Mutations at the interface between a minibinder and a flavin-nucleotide-binding protein-like protein

The target was a flavin-nucleotide-binding protein-like protein from Actinomycetota, and the binder was a helical minibinder of 65 residues. All structures and outcomes described here were computed rather than measured, and remain plausible but untested predictions.

Target sequence: MTTSLPLDHSGMGVLSRDECYDRLRSARVGRLAFVSDGDPVILPVNHGVDGESIVFRTAPGSKLLAGDSELRVAFEVDGYDVDRRSGWSVLVRGTASTVEDVGEIRRLNRIGVWPWADLVERTYWIRIACYSVTGRETVHPAR

Starting binder sequence: SPKEMLKAMPPEEILETLEHVVEKLPDNKVIKSILKDFRKTGTLTDEQAQKVVDIQYENYGKINQ

In silico complex, binder last:
């Protein structure tokens, strides 16, 4: 542990923007949070990182497809080592919208981000335009 | 299933997918062999499609960039 790392009020190490995106790219599952009909919803998604955006597929009839305006969302990934009592997390705040451009859909289709359900025959791409990306990690020595 | 979705894509999009995976995994001989075969046949077998999906899953971080 070094004093050169920035710390938050709780003594957690603050991840740089690049470190946050490294974590986002390394995580296999993220958690998408949004409000649906006045209720908070959290769903696991298999996401990708496209530039500085988060992308994932959703099924027809998804509440994420409702309306044609941007939806405010949060997106979170984390890792935790129980034995070392160490971990990290990255929180994204952004706006989600359906990708409608055919060229972008085609480009996204070539990355290895697949739906969870085996019987889904058609999907839509959702893009999160990230306006806040913050991350934290434990700073105490590994045991 | 992911392999069925992959196989159902237009051939030019399957090609782009295979080329993308080879680009991200230049040392993977299996994906290179599948690409070579696809360029000759224009199709993926079930076994080939499953291997592509497995490779994408196993190398998520490298391909997902």
């Amino acid at each position: 542990m070094t004093t050169s790392l920035p710390l938050d009020h709780s003594g957690m190490g603050v991840l740089s923007r690049d470190e946050c995106y490294d974590r986002l790219r390394s995580a296999r599952v993220g958690r998408l949070a949004f409000v649906s009909d006045g209720d908070p919803v959290i769903l696991p998604v298999n996401h990708g990182v496209d530039g500085e955006s988060i992308v994932f597929r959703t099924a027809p009839g998804s509440k994420l497809l409702a309306g044609d305006s941007e939806l405010r969302v949060a997106f979170e990934v984390d890792g935790y080592d129980v034995d070392r009592r160490s971990g990290w997390s990255v929180l994204v705040r952004g706006t989600a919208s359906t990708v409608e451009d055919v060229g972008e859909i085609r480009r996204l289709n070539r990355i290895g981000v697949w739906p969870w359900a085996d019987l889904v025959e058609r999907t839509y791409w959702i893009r999160i335009a990230c306006y806040s990306v913050t991350g934290r990690e434990t700073v105490h020595p590994a045991r | 299933s992911p392999k069925e979705m992959l196989k159902a894509m237009p051939p030019e999009e399957i090609l782009e997918t295979l080329e993308h995976v080879v680009e991200k995994l230049p040392d993977n001989k299996v994906i290179k062999s599948i690409l070579k075969d696809f360029r000759k046949t224009g199709t993926l077998t079930d076994e080939q499609a499953q291997k592509v999906v497995d490779i994408q899953y196993e190398n998520y971080g490298k391909i997902n960039q």

The site combined a target loop running from I111 to L119 with several arginines, among them R25, R28, R106 and R110. In the starting design, P2, M5 and L6 of the binder's first helix gathered around target W114. The second helix faced target R106 and R110, while the fourth reached from W114 across to R28 and G48. Each step introduced one or more mutations into the running best, which was initially the starting design.

1. Engagement of the target by the variant with Q to H at position 56 was predicted to wane. In the binder's fourth helix, Q56 had rested against target G112 and W114 and hydrogen-bonded to the latter. The variant could not be placed reliably, but a rigid histidine ring may be unable to reproduce the reach and bonding geometry of glutamine. Q56 was retained.

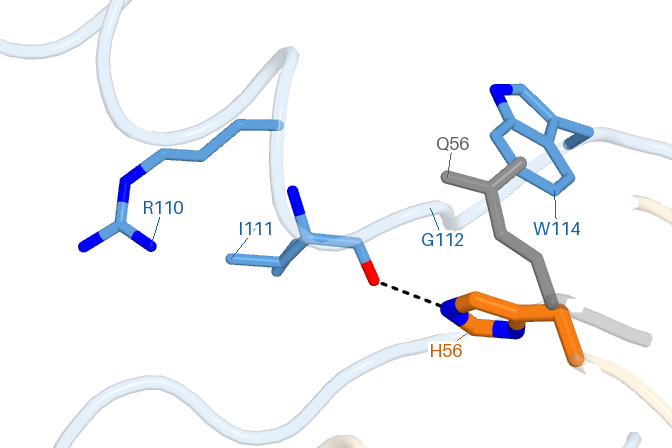
Q to H at binder position 56, with the old side chain in gray, the new one in orange and target R110, I111, G112 and W114 in blue. Only one of the repeated predictions is pictured each time, with dashes for its possible hydrogen bonds; the text follows the consensus of the predictions, so the two can differ.

2. In the variant with H to V at position 20, the modelled interaction with the target was weakened. H20, in the second helix, had lain against target R110. No dependable arrangement emerged for the variant, though valine is plausibly too short to cover the arginine side chain and is also a poor helix former. The mutation was dropped.

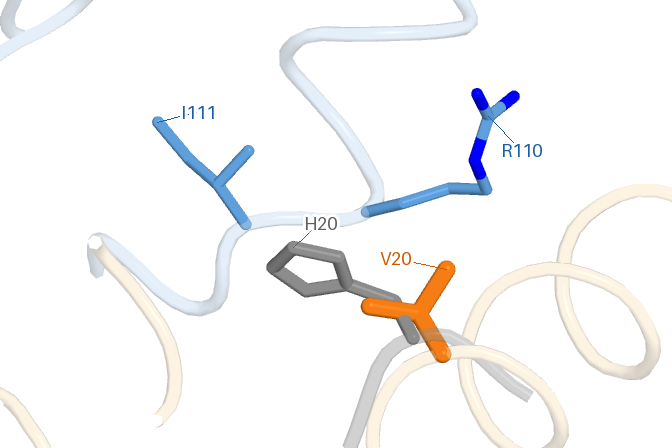
H to V at binder position 20, beside target R110 and I111.

3. For M to E at position 5, Y to F at position 57 and N to F at position 64, predicted binding was lower. Binder M5 had contacted target W114 and P115, Y57 had met R28, and N64 had met G48. A carboxylate beside tryptophan and proline could be costly, but the variant's placement was uncertain and no mutation could be singled out. None was kept.

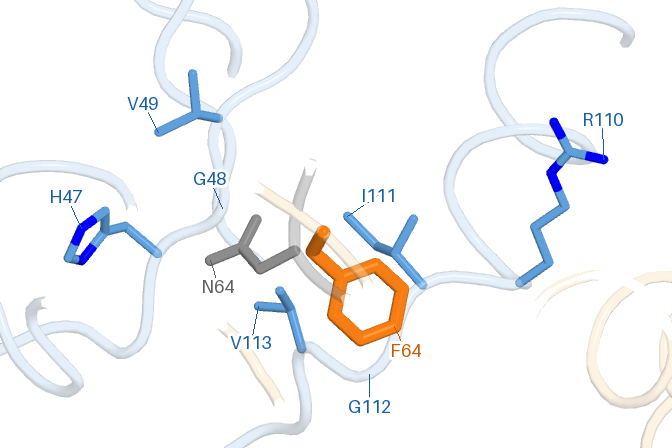
N to F at binder position 64, overlaid on the earlier pose near target H47 to V49 and R110 to V113.

4. As for Y to H at position 57, the binder was expected to bind about as well as before. This fourth-helix residue exchanged packing against target R28 for a backbone hydrogen bond to it, while binder M5 and V53 gained contacts with target T123 and W114, respectively. The gains and the loss may have offset one another, and the running best kept its tyrosine.

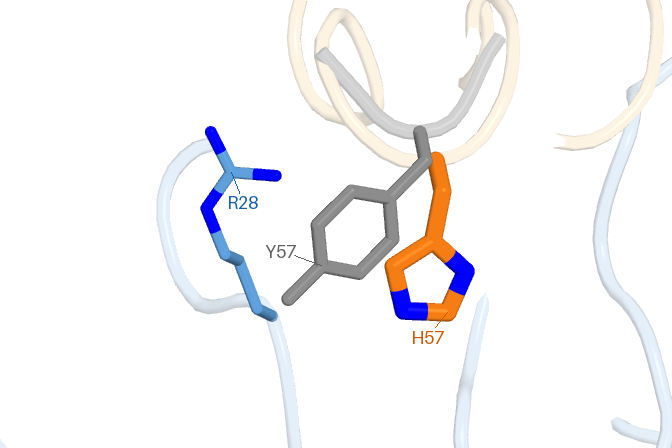
Y to H at binder position 57, beside target R28.

5. For E to V at position 58, N to Y at position 64 and Q to V at position 65, the computed verdict was worse. Near the binder's C terminus, E58 had only grazed target R28, while N64 and Q65 had touched G48 and R25. More hydrophobic residues may have suited this partly charged surface poorly, although no trustworthy complex was available to confirm it. All three were discarded.

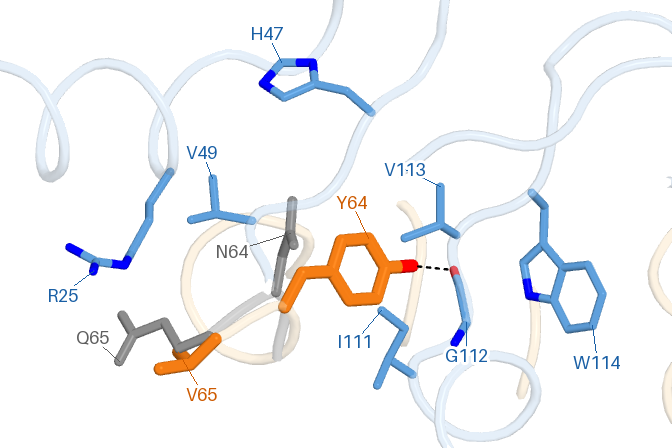
N to Y at binder position 64 and Q to V at position 65, with target residues including R25, H47, V49 and I111.

6. Engagement of the target by the variant with P to R at position 2 waned in the prediction. P2 had sat against target W114 at the start of the first helix, and the variant found no well-defined position. Proline offers a compact nonpolar ring to an aromatic face, which a long, charged arginine probably replaced poorly. The starting design remained the running best.

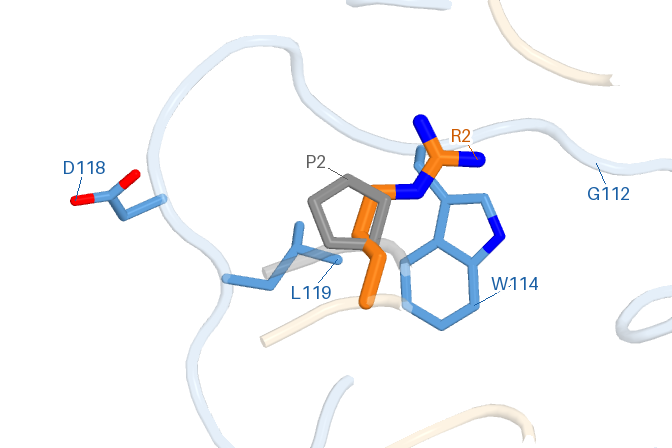
P to R at binder position 2, with target G112, W114, D118 and L119.

7. In the variant with Y to R at position 60, the predicted interaction was strengthened. In the fourth helix, Y60 had contacted target A27 and R28 and hydrogen-bonded to the backbone of H47. R60 bonded instead to the backbone of A27 and still lay against R28, despite their like charges. Arginine is a good donor to backbone carbonyls, which may have outweighed the repulsion. This variant became the running best.

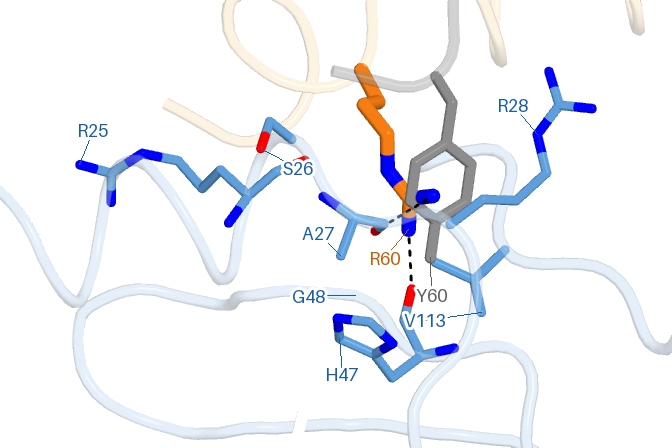
Y to R at binder position 60, with target R25 to R28, H47, G48 and V113.

8. For P to K at position 2, R to A at position 60 and N to Y at position 64, computed binding was far lower. The mutations removed the proline beside target W114, the arginine bonded to A27 and the asparagine that by now touched I111. Alanine cannot form a side-chain hydrogen bond, but its share of the loss was unknown, as was the variant's binding geometry. The set was rejected.

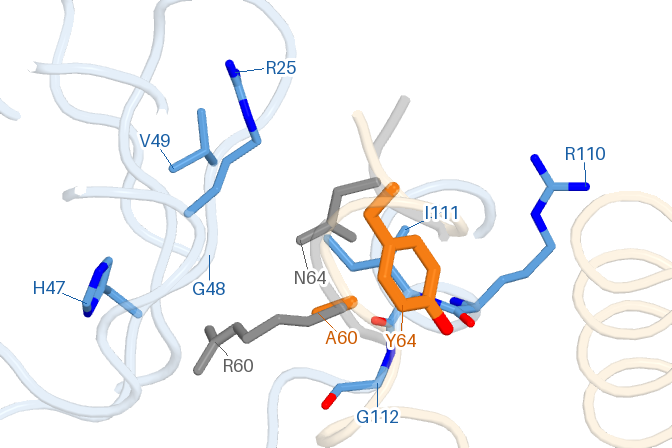
R to A at binder position 60 and N to Y at position 64, overlaid on the earlier pose near target R25, H47, G48 and I111.

9. As for S to N at position 1, M to Q at position 5 and R to M at position 60, the binder was predicted to bind far worse. Binder S1 had formed a backbone hydrogen bond to target D118. Glutamine made position 5 more polar beside target W114 and P115, and methionine lacked the donors that R60 had offered A27. Either might have mattered, but the complex was too uncertain to tell, and nothing was carried forward.

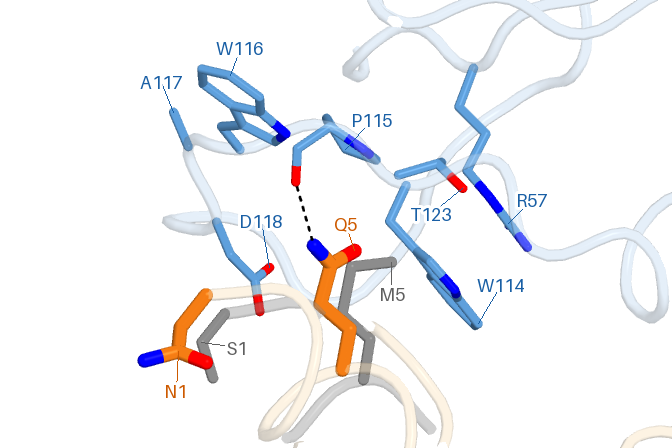
S to N at binder position 1 and M to Q at position 5, with target R57, W114 to D118 and T123.

10. For S to G at position 1, V to S at position 21 and N to Q at position 64, the prediction was better binding. G1 preserved the backbone bond to target D118, and position 21 had no persistent target contact before or after. Q64, a methylene longer than asparagine, kept target I111, added G48 and hydrogen-bonded to the backbone of V49. Binder P2, M9 and E16 also gained contacts with target W116, W114 and R110, respectively. The longer reach of glutamine was a plausible cause, though it was never tested alone. All three mutations entered the running best.

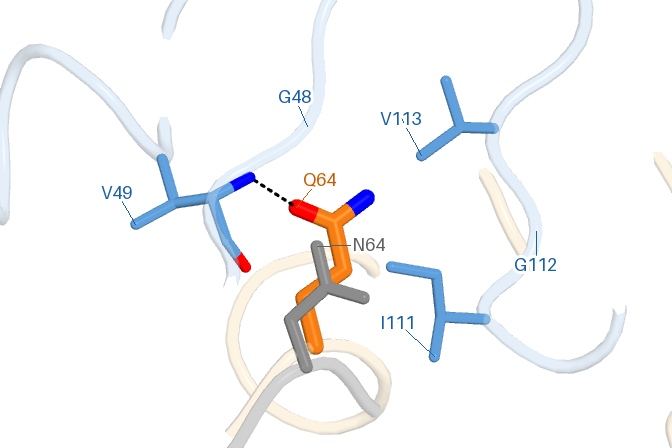
N to Q at binder position 64, with target G48, V49 and I111 to V113.

11. With L to W at position 6, E to L at position 13 and T to L at position 17, modelled engagement of the target waned sharply. Binder L6 had adjoined target W114, while E13 and T17 had hydrogen-bonded to N109 and the backbone of R110. Leucine side chains can supply neither bond, and tryptophan may have crowded W114, although no reliable structure showed this. The running best was unchanged.

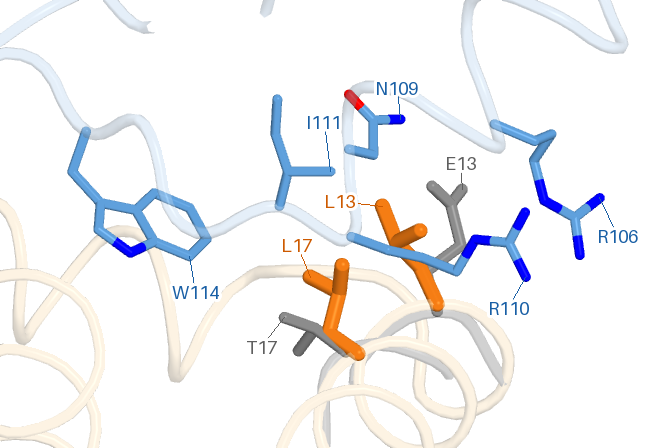
E to L at binder position 13 and T to L at position 17, overlaid on the earlier pose near target R106, N109, R110, I111 and W114.

12. In the variant with E to A at position 47, the computed interaction was preserved. Neither residue made lasting contact with the target from this part of the fourth helix, and both suit a helix, which probably explains the indifference. The mutation was not adopted.

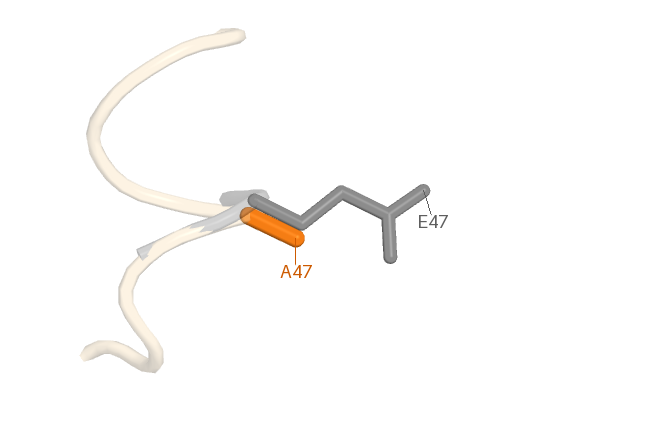
E to A at binder position 47, with no target residue near enough to be drawn.

13. For T to D at position 17, H to L at position 20 and Q to H at position 64, predicted binding was much lower. Binder T17 and Q64 had hydrogen-bonded to the target backbone at R110 and V49, and H20 had covered R110 and I111. Aspartate might seem suited to a nearby arginine, but it cannot ordinarily donate a hydrogen bond as threonine does. Without a credible complex the cause stayed unresolved, and the mutations were set aside.

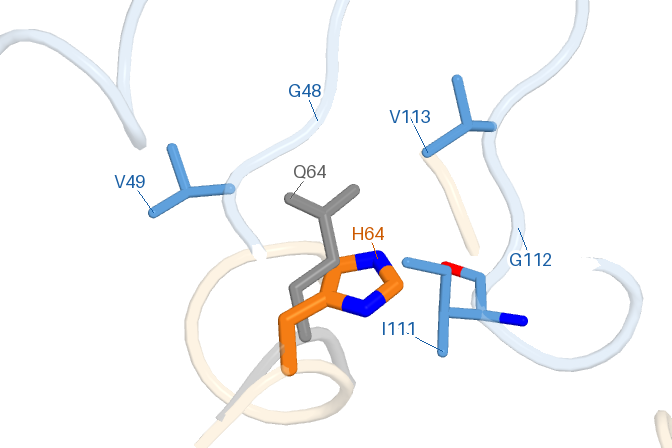
Q to H at binder position 64, overlaid on the earlier pose near target G48, V49 and I111 to V113.

14. As for G to V at position 1, Q to L at position 56 and I to F at position 63, the binder was expected to bind much worse. G1 had bonded to target D118, Q56 had bonded to W114, and I63 had leaned on I111. The variant had no settled placement. Loss of the glutamine amide would be consistent with step 1, although added bulk at the other positions could also have contributed. None was retained.

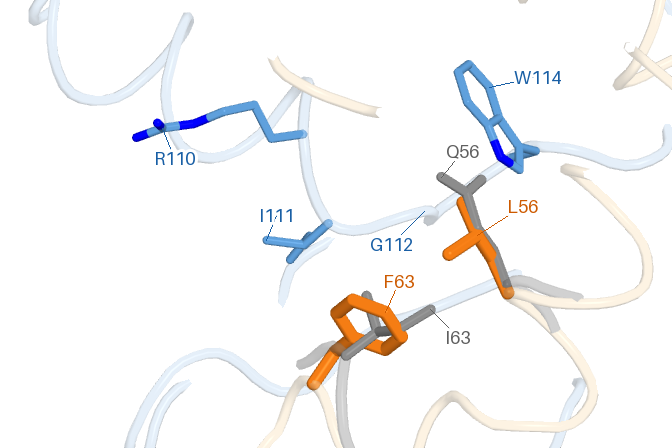
Q to L at binder position 56 and I to F at position 63, overlaid on the earlier pose near target R110, I111, G112 and W114.

15. For M to A at position 9, the computed verdict was better. In the loop between the first two helices, M9 had pressed against target W114, which alanine scarcely reached. Binder E13 gave up its contact with target R106 and formed a salt bridge with target R57. Binder M5 left target R57 and W114 for D118, and P2 gained P115. The smaller residue may therefore have helped by letting its neighbours settle differently. A9 joined the running best.

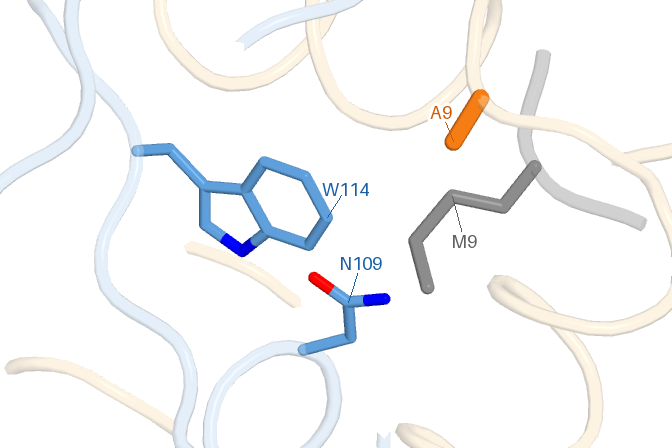
M to A at binder position 9, with target N109 and W114.

16. Engagement of the target by the variant with A to G at position 9 was predicted to fall steeply. The faint contact with target W114 disappeared, binder E13 lost both its salt bridge to target R57 and its contact with N109, and E16 no longer touched R110. Glycine probably made the loop too flexible to hold the second helix in place, so that a small side chain served better than either a large one or none. Alanine stayed.

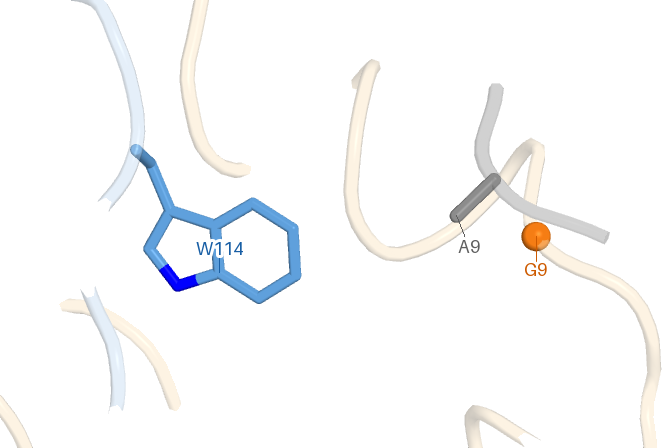
A to G at binder position 9, with target W114.

17. In the variant with M to F at position 5, the modelled interaction was weakened. M5 had contacted target P115, D118 and L119, whereas phenylalanine spread over target R57, W114, P115, L119 and T123. Binder T17 also gained W114, but the salt bridge from E13 to target R57 was lost. The ring may have disturbed that ion pair at a cost the broader packing did not repay. Methionine was kept.

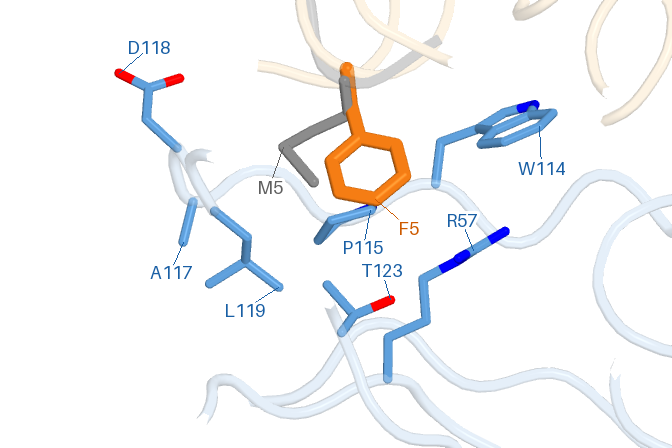
M to F at binder position 5, with target residues including R57, W114, P115, L119 and T123.

18. For P to L at position 2, M to F at position 5 and T to W at position 17, expected binding was far lower. Binder P2 had fitted against target W114 to W116, M5 against P115, D118 and L119, and T17 had bonded to the backbone of R110. The larger residues may have overfilled the interface, but no firm geometry was obtained, and only phenylalanine had been tried alone. The variant was discarded.

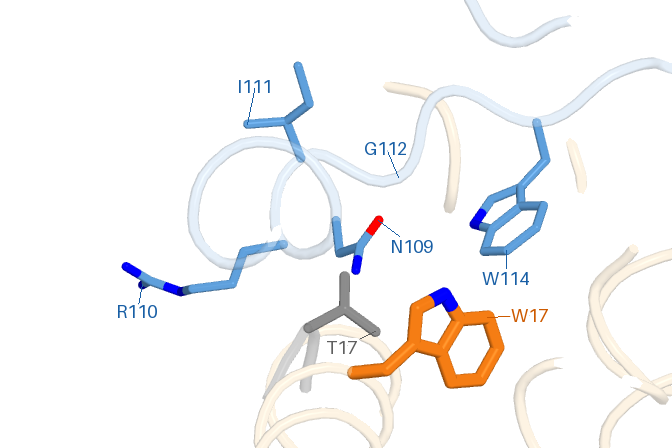
T to W at binder position 17, overlaid on the earlier pose near target N109 to G112 and W114.

19. As for I to L at position 63, the binder was predicted to bind about as well as before. Near the end of the fourth helix, isoleucine had rested on target I111, which leucine only brushed. Close packing at this position thus appeared to contribute little. The running best kept I63.

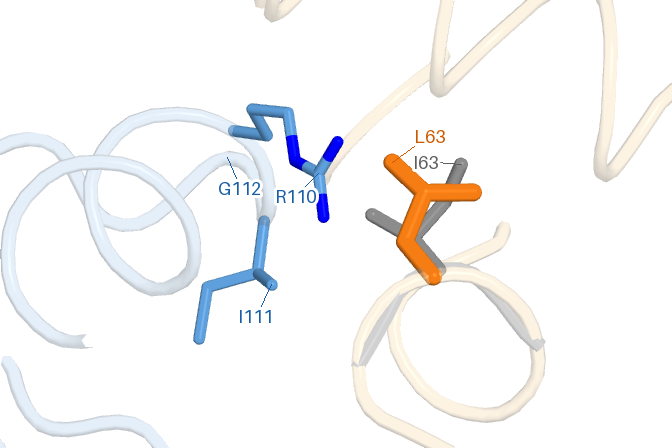
I to L at binder position 63, with target R110, I111 and G112.

The best design overall was that of step 15, which was predicted to bind far better than the starting design and had a confidently modelled interface. It carried S to G at position 1, M to A at position 9, V to S at position 21, Y to R at position 60 and N to Q at position 64.

Final binder sequence: GPKEMLKAAPPEEILETLEHSVEKLPDNKVIKSILKDFRKTGTLTDEQAQKVVDIQYENRGKIQQ

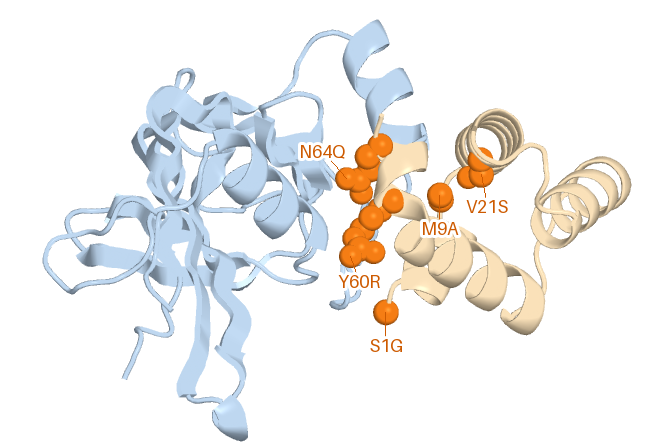
The whole final complex, with the target in pale blue, the binder in pale orange and the side chains that differ from the start as orange spheres.

Taken together, the predictions favored a binder that surrounded target W114 and its loop with nonpolar side chains of modest size. In the final design, binder P2, L6 and V53 met the tryptophan, M5 lay along P115, D118 and L119, and the backbone of G1 bonded to W116 and D118. Single mutations supported proline over arginine at position 2, methionine over phenylalanine at position 5, and the hydrogen-bonding glutamine over histidine at position 56. At position 9, alanine was preferred to both methionine and glycine, apparently through its influence on neighbouring contacts.

Around this centre, the predictions favored polar side chains able to reach the target's arginines and exposed backbone. Binder E13 and E16 paired with target R57 and R106, while T17 bonded to the backbone of R110 and H20 lay against that residue. Binder Y57 bonded to the target backbone at S26, R60 at R25 and S26, and Q64 at V49. Among these, the evidence was most direct for H20 and R60, since positions 13, 17 and 64 changed only in combinations and position 16 was never varied. Positions 47, 57 and 63 each tolerated the one mutation tried there alone. The predictions argued against glycine at position 9 and an aromatic ring at position 5 and, less conclusively, against adding bulk elsewhere around W114 or replacing the hydrogen-bonding side chains with hydrophobic ones.